# Substitutions in a nanobody against an Albugo thioredoxin domain

The target is a thioredoxin domain-containing protein from Albugo.

Target sequence: MMEVSQSVKDADHWNQILAISEQKLVVVDLHKSWCGPCKIMEPTYKRLIAEIENAQERLLFVSLDQSMLLIETENTPSCKPRFLLFRERKPIVEIAGANAPKLEFLVRQHCPSLKSNDEDP

Starting nanobody, numbered sequentially rather than by an antibody scheme: EVQLVESGGGLVQPGGSLRLSCAASGRTSSIYIMGWFRQAPGKGRELVASISRRSGRTYYPDSVEGRFTISRDNAKRMVYLQMNSLRAEDTAVYYCAADDSRGGIGIAAYWGQGTQVTVSS

Here is the predicted structure of the unmutated complex.
């Protein structure tokens, strides 16, 4: 289990990821093709998965190649990634760059509780 | 849902021009952005032009900037790519693509079948 994230393969796969965002927080590494997914964030992903209770039911990390998009290209020299947090099929937060402290804070803030009635008030 | 049909490809000499057309049909109200990708033999697919339905904002990578022009006719549900000063390296299959606004990030969800452009003396 060395891979903590998955690459979006096509628009149908993205639609499946959006459906998952109704149950989990989806963290999207939006990267340029020539840079690939941001590897320096992998330790942060691993720490969040280890520390968040039931993480695999509450959190999903994916990567999305900007070449799949109609509005952004690879022509800039910067490898600065963008991170998008999705819930309920909508982007709720955007983070510029590989800002691990900010990503961790926002993931913990927006990571949903398990949808269970066991904890009713 | 959405169907895209390209036309206008063909054989042209270096320095020549071609105009590609893309007709959109079906439930086109969900389209926010349209554009053109190309794929040369043995290479990855690359975005060569896009245009926003609402703002008319366009994008071009450096490789075609100044030579290619994307335009639209929203009333006819058409998008056009005027290709001038064509070079051998522009030889590729050109695909019209459109987003699905349900995803919110401009991912290319609908694709035409492609039209061949060949630049050869």

All structures and binding effects here are computed predictions, not measurements.

## Variant 1

How does Tyr59Arg/Asp99Gln/Ala109Ser rate as a change to the binder? Harmful to predicted binding, so the starting design remains the running best. Tyr59 in CDR2 only grazes the target's Thr73, while Asp99 and Ala109 in CDR3 brush its Leu70 and Ala11. The variant has no reliable docked structure, which such light contacts do not explain.

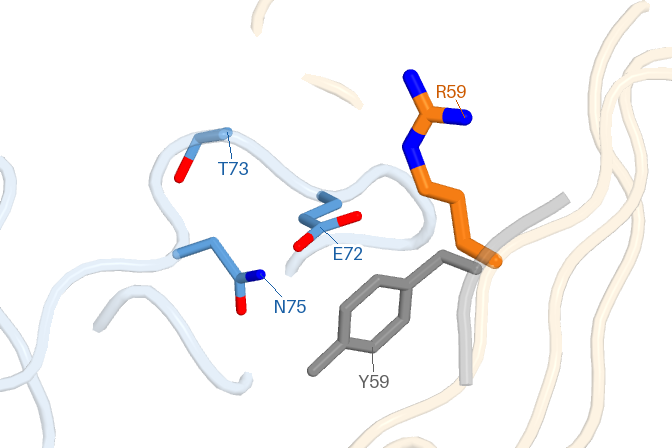
Tyr59Arg near the target's Glu72, Thr73 and Asn75, with the old side chain gray, the new one orange and target residues blue. Throughout, dashed lines are the polar contacts of just the one model drawn; the text counts only contacts that most of the models share.

## Variant 2

Is Gly103Leu/Gly106Arg/Ile107Pro enhancing, neutral or detrimental? Detrimental to computed affinity. In the running best, Gly103 skims the target's Trp14, Leu18 and Phe86, Gly106 makes a main-chain hydrogen bond with its Leu70, and Ile107 rests against Ala11, Trp14, Met68 and Leu69. No convincing complex emerges for the variant. Proline could distort this stretch of CDR3, but no substitution can be singled out.

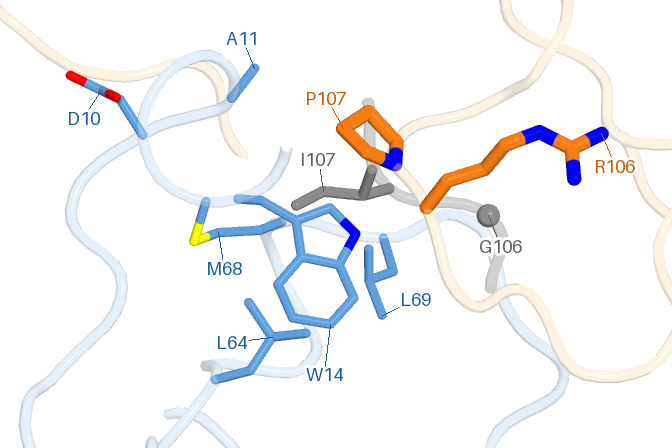
Ile107Pro and Gly106Arg with the target's Ala11, Trp14, Met68 and Leu69.

## Variant 3

Might the Arg102Tyr variant bind more poorly? No; binding is expected to be similar, and the running best stands. Arg102 in CDR3 lightly touches the target's Asn15, Leu18 and Arg89, and tyrosine brushes only Arg89. Neither side chain appears to contribute much from this peripheral position.

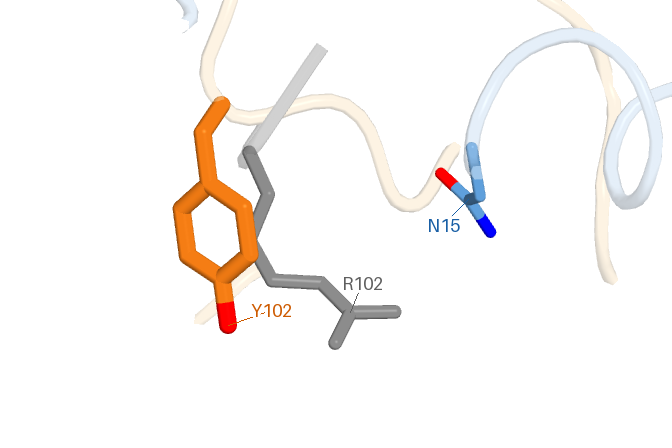
Arg102Tyr beside the target's Asn15.

## Variant 4

Does Ser50Pro/Gly103Ile/Gly106Asn make a weaker binder? Yes, a much weaker one by prediction, with no dependable placement on the target. Ser50 in CDR2 and Gly106 both hydrogen-bond to the backbone of the target's Leu70 in the running best, whereas Gly103 makes only glancing contact. Proline lacks serine's hydroxyl, a plausible cost, though either glycine substitution could also matter.

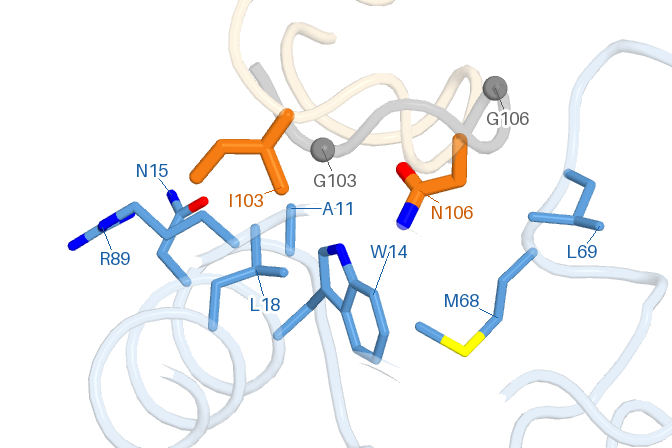
Gly103Ile and Gly106Asn overlaid on the earlier pose, near the target's Trp14, Leu18, Met68 and Leu69.

## Variant 5

How should we rate Gly104His? Beneficial, according to the prediction, and it becomes the running best. Gly104 in CDR3 has no lasting target contact, but histidine lies against the target's Lys90 and Pro91. The binder's Gly103 also gains a backbone hydrogen bond to Trp14, while Ile105 loses its packing against Phe86. The ring probably helps by covering surface that glycine cannot reach.

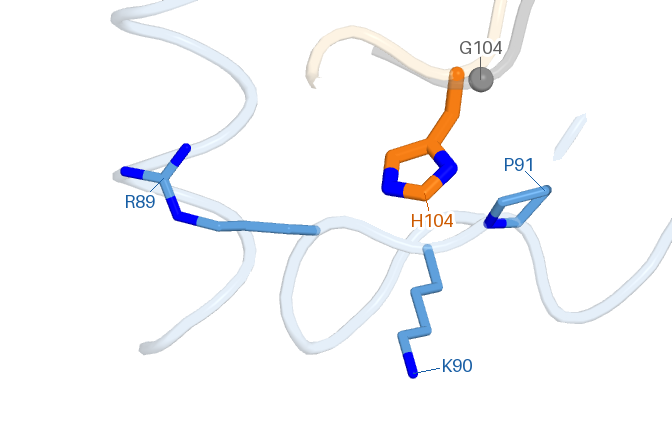
Gly104His with the target's Arg89, Lys90 and Pro91.

## Variant 6

Would you class Ile107Tyr as enhancing, neutral or detrimental? Strongly detrimental to modelled affinity. Tyrosine keeps isoleucine's contacts with the target's Ala11, Trp14 and Met68, gives up Leu69, and reaches Val8, Asp10 and Leu64.

Elsewhere, the binder's Ile105 trades Leu64 for Leu69, Gly103 loses its bond to Trp14, and a salt bridge from the binder's Arg57 to the target's Glu72 disappears. The ring seems to fit at the expense of surrounding interactions, so touching more residues need not help.

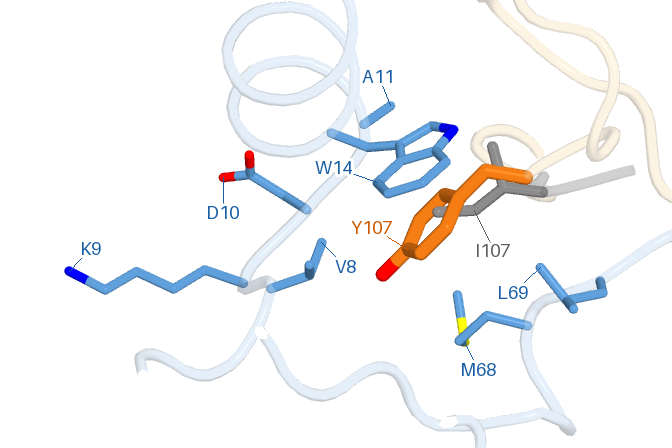
Ile107Tyr among the target's Val8, Asp10, Ala11, Trp14 and Met68.

## Variant 7

Should we expect poorer binding from Asp99Gly/Gly106Ser/Ile107Leu? Yes, far poorer binding is predicted, and the variant cannot be placed with confidence. Asp99 only grazes the target's Leu70 and Gly106 bonds to it through the backbone, while Ile107 supplies substantial hydrophobic packing. Leucine is equally greasy but branches differently, so shape at 107 may matter, although it is not tested alone.

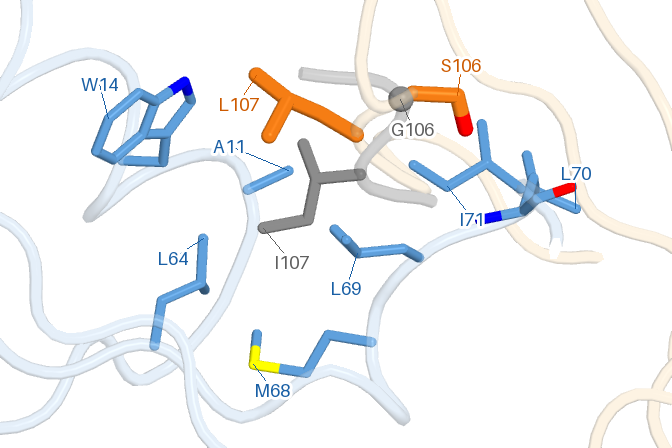
Ile107Leu and Gly106Ser overlaid on the earlier pose, near the target's Trp14, Met68, Leu69 and Leu70.

## Variant 8

Does Ser101Pro/Gly103Leu/Gly106Ser weaken the binder? No, it is predicted to strengthen it, and all three substitutions enter the running best. Leu103 keeps the backbone bond to the target's Trp14 and adds packing against Trp14, Asn15 and Leu18, a helical patch suited to a nonpolar side chain. Ser106 preserves the main-chain bond with Leu70, and position 101 makes no steady contact before or after.

The binder's Ile105 exchanges Leu64 for Leu69, and the Arg57 salt bridge to Glu72 is lost, so that bridge appears dispensable. Leucine's packing is a plausible source of the gain, but the credit belongs to the set.

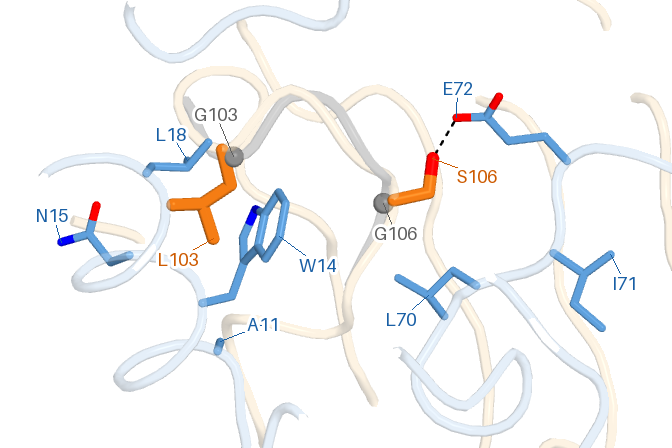
Gly103Leu and Gly106Ser with the target's Trp14, Asn15, Leu18, Leu70 and Ile71.

## Variant 9

What rating does Arg57Pro/Ile107Leu/Ala109Glu earn? Very harmful to predicted binding, with no trustworthy docking. Arg57 in CDR2 has no steady partner by now, Ile107 sits against the target's Ala11, Trp14 and Met68, and Ala109 just reaches Ala11. Leucine at 107 is again a suspect, but proline could disturb CDR2 and glutamate could crowd Ala11.

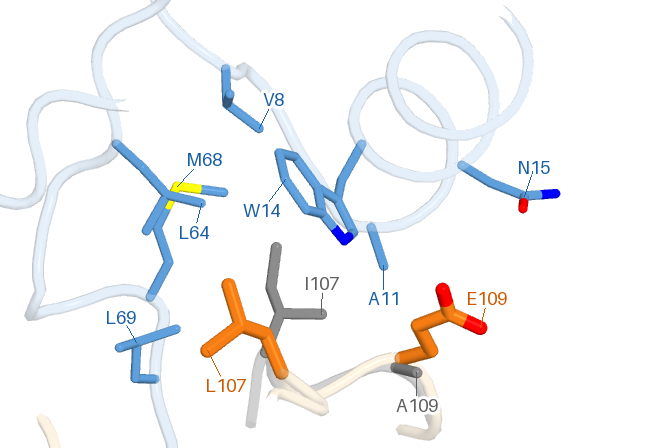
Ile107Leu and Ala109Glu overlaid on the earlier pose, near the target's Ala11, Trp14 and Met68.

## Variant 10

Is the effect of Tyr59Arg/Asp99Gly/Ala108Pro enhancing, neutral or detrimental? Enhancing for computed affinity, and this becomes the running best. Arg59 leans on the target's Ile71, where tyrosine had no steady contact, and position 99 still only grazes Leu70. Pro108 keeps alanine's packing against Leu70 but loses the main-chain bond with Met68, consistent with proline having no amide hydrogen.

The binder's Ser50 now also packs against Leu70, and His104 and Ser106 gain hydrogen bonds to the backbones of Arg89 and Leu70, respectively. Ile105 loses Leu69. CDR3 may be settling into a better shape, though the three effects cannot be separated.

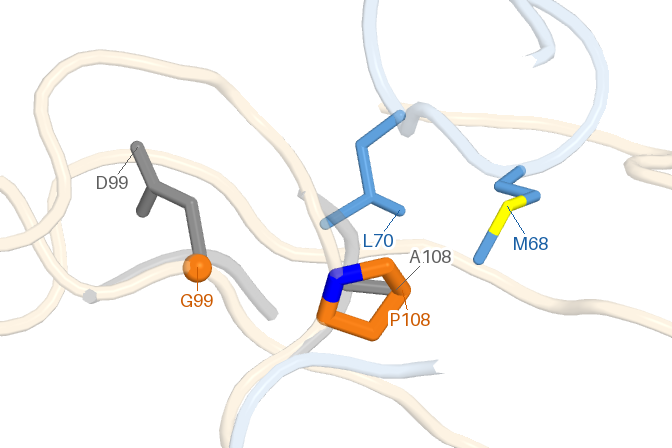
Ala108Pro and Asp99Gly beside the target's Met68 and Leu70.

## Variant 11

Might Ile33Leu/Arg59Ser/Pro108Arg bind less well? Yes, much poorer binding is expected, and no credible complex is found. In the running best, Ile33 in CDR1 contacts the target's Leu70 and Ile71, Arg59 contacts Ile71, and Pro108 contacts Leu70. Reshaping one side chain, shortening another and adding charge at the third probably spoils the enclosure of this hydrophobic pair.

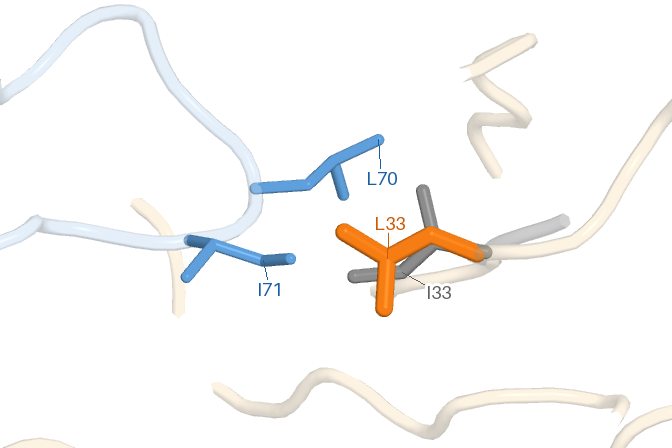
Ile33Leu overlaid on the earlier pose, beside the target's Leu70 and Ile71.

## Variant 12

Does Ile105Arg leave us with a weaker binder? Yes, far weaker in the prediction. Ile105 in CDR3 lies against the target's Trp14, and with arginine no reliable binding position remains. This lone substitution suggests that a long, charged side chain is poorly suited to these largely nonpolar surroundings.

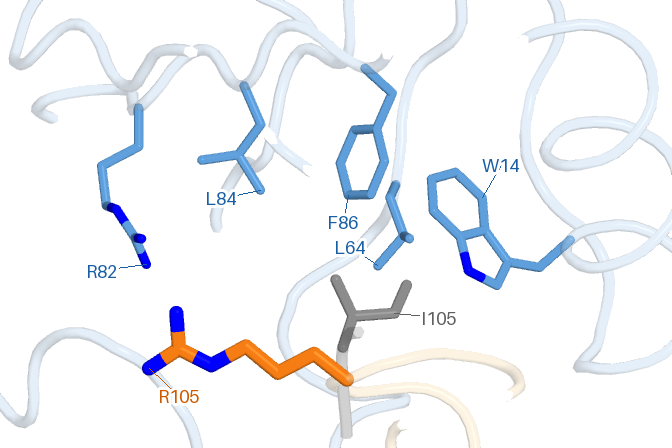
Ile105Arg overlaid on the earlier pose, near the target's Trp14, Leu64, Arg82, Leu84 and Phe86.

## Variant 13

How would you rate Ser50Tyr/Arg59Val/Ile107Trp? Very harmful to modelled binding, leaving the docking uncertain. In the running best, Ser50 packs against and hydrogen-bonds to the target's Leu70, Arg59 meets Ile71, and Ile107 fits against Asp10, Ala11, Trp14 and Met68. Two large rings may overfill close-fitting sites, and valine may fall short of Ile71.

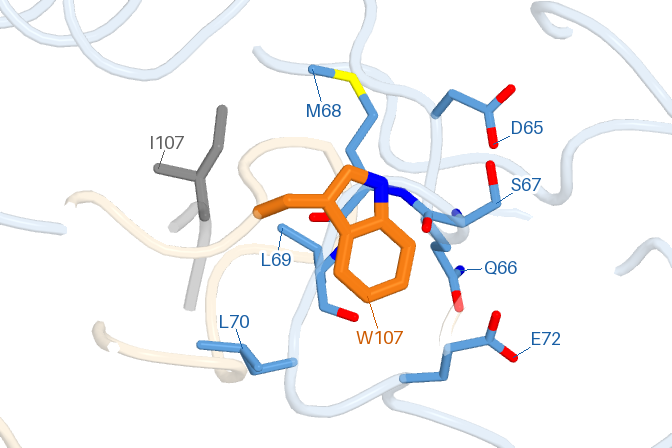
Ile107Trp overlaid on the earlier pose, near the target's Ser67, Met68, Leu69 and Leu70.

## Variant 14

Where does Ala109Phe fall: enhancing, neutral or detrimental? Sharply detrimental to predicted affinity. Ala109 makes only slight contact with the target's Ala11, yet phenylalanine leaves no convincing complex. There may be little room here, so a light contact is not necessarily an invitation to add bulk.

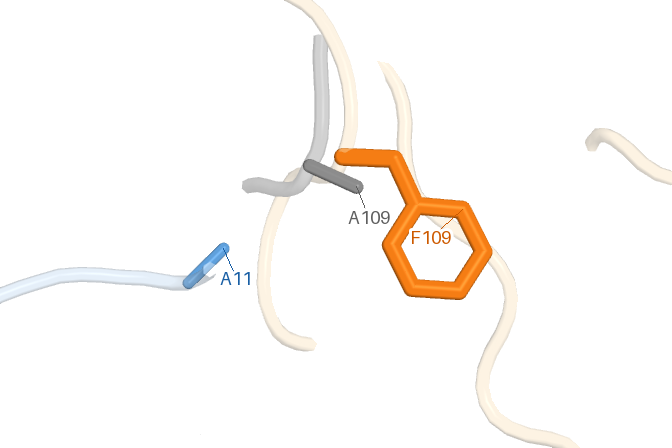
Ala109Phe overlaid on the earlier pose, beside the target's Ala11.

## Variant 15

Could Ala98Lys/Gly99Leu/Leu103Val be expected to bind more poorly? Yes, far more poorly by prediction, with no dependable bound structure. Ala98 and Gly99, at the base of CDR3, skim the target's Leu70, while Leu103 covers Trp14, Asn15 and Leu18. Larger side chains may crowd the loop's base, and valine may cover the helix less well; either could contribute.

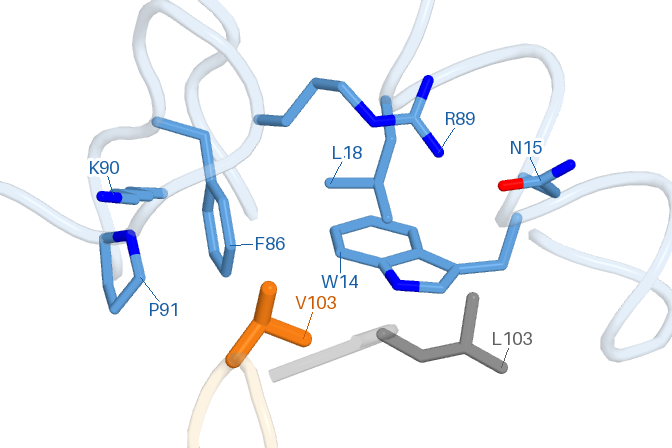
Leu103Val overlaid on the earlier pose, near the target's Trp14, Asn15 and Leu18.

## What the target wants

The best design overall is variant 10, carrying Tyr59Arg/Asp99Gly/Ser101Pro/Gly103Leu/Gly104His/Gly106Ser/Ala108Pro. It is predicted to bind far better than the start, with a confidently modelled interface.

Final sequence: EVQLVESGGGLVQPGGSLRLSCAASGRTSSIYIMGWFRQAPGKGRELVASISRRSGRTRYPDSVEGRFTISRDNAKRMVYLQMNSLRAEDTAVYYCAAGDPRLHISIPAYWGQGTQVTVSS

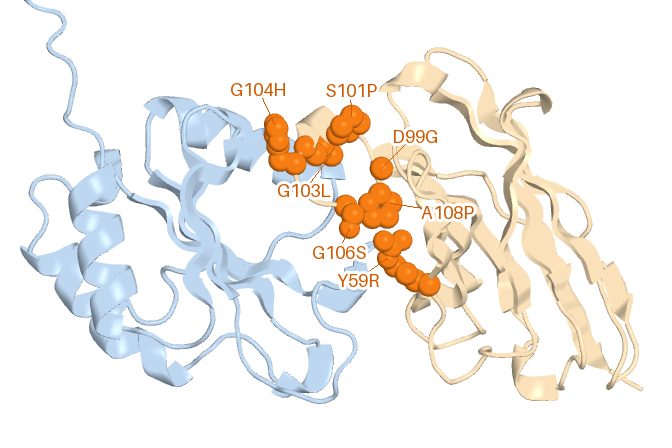
The final complex, with the target pale blue, the binder pale orange and side chains that differ from the start as orange spheres.

The predictions favor a close enclosure of the target's Leu70 and Ile71 loop. The binder's Ile33, framework Phe37 and Leu47, and Pro108 supply nonpolar packing, and Arg59 lies against Ile71. Small, polar Ser50 and Ser106 hydrogen-bond to the loop's backbone.

Around the target's Trp14 helix, they favor aliphatic side chains: Leu103, Ile105 and Ile107. His104 extends the interface to Phe86, Lys90 and Pro91 while bonding to the backbone of Arg89, and it is the only substitution that improves predicted binding when tested alone. Position 102 accepts arginine or tyrosine.

They disfavor arginine at 105, tyrosine at 107 and phenylalanine at 109, each costly by itself. Every variant that replaces Ser50, Ile107 or Ala109 fares worse, though most carry other substitutions too. The predictions therefore favor keeping those three residues and avoiding added bulk or charge where the fit is already close.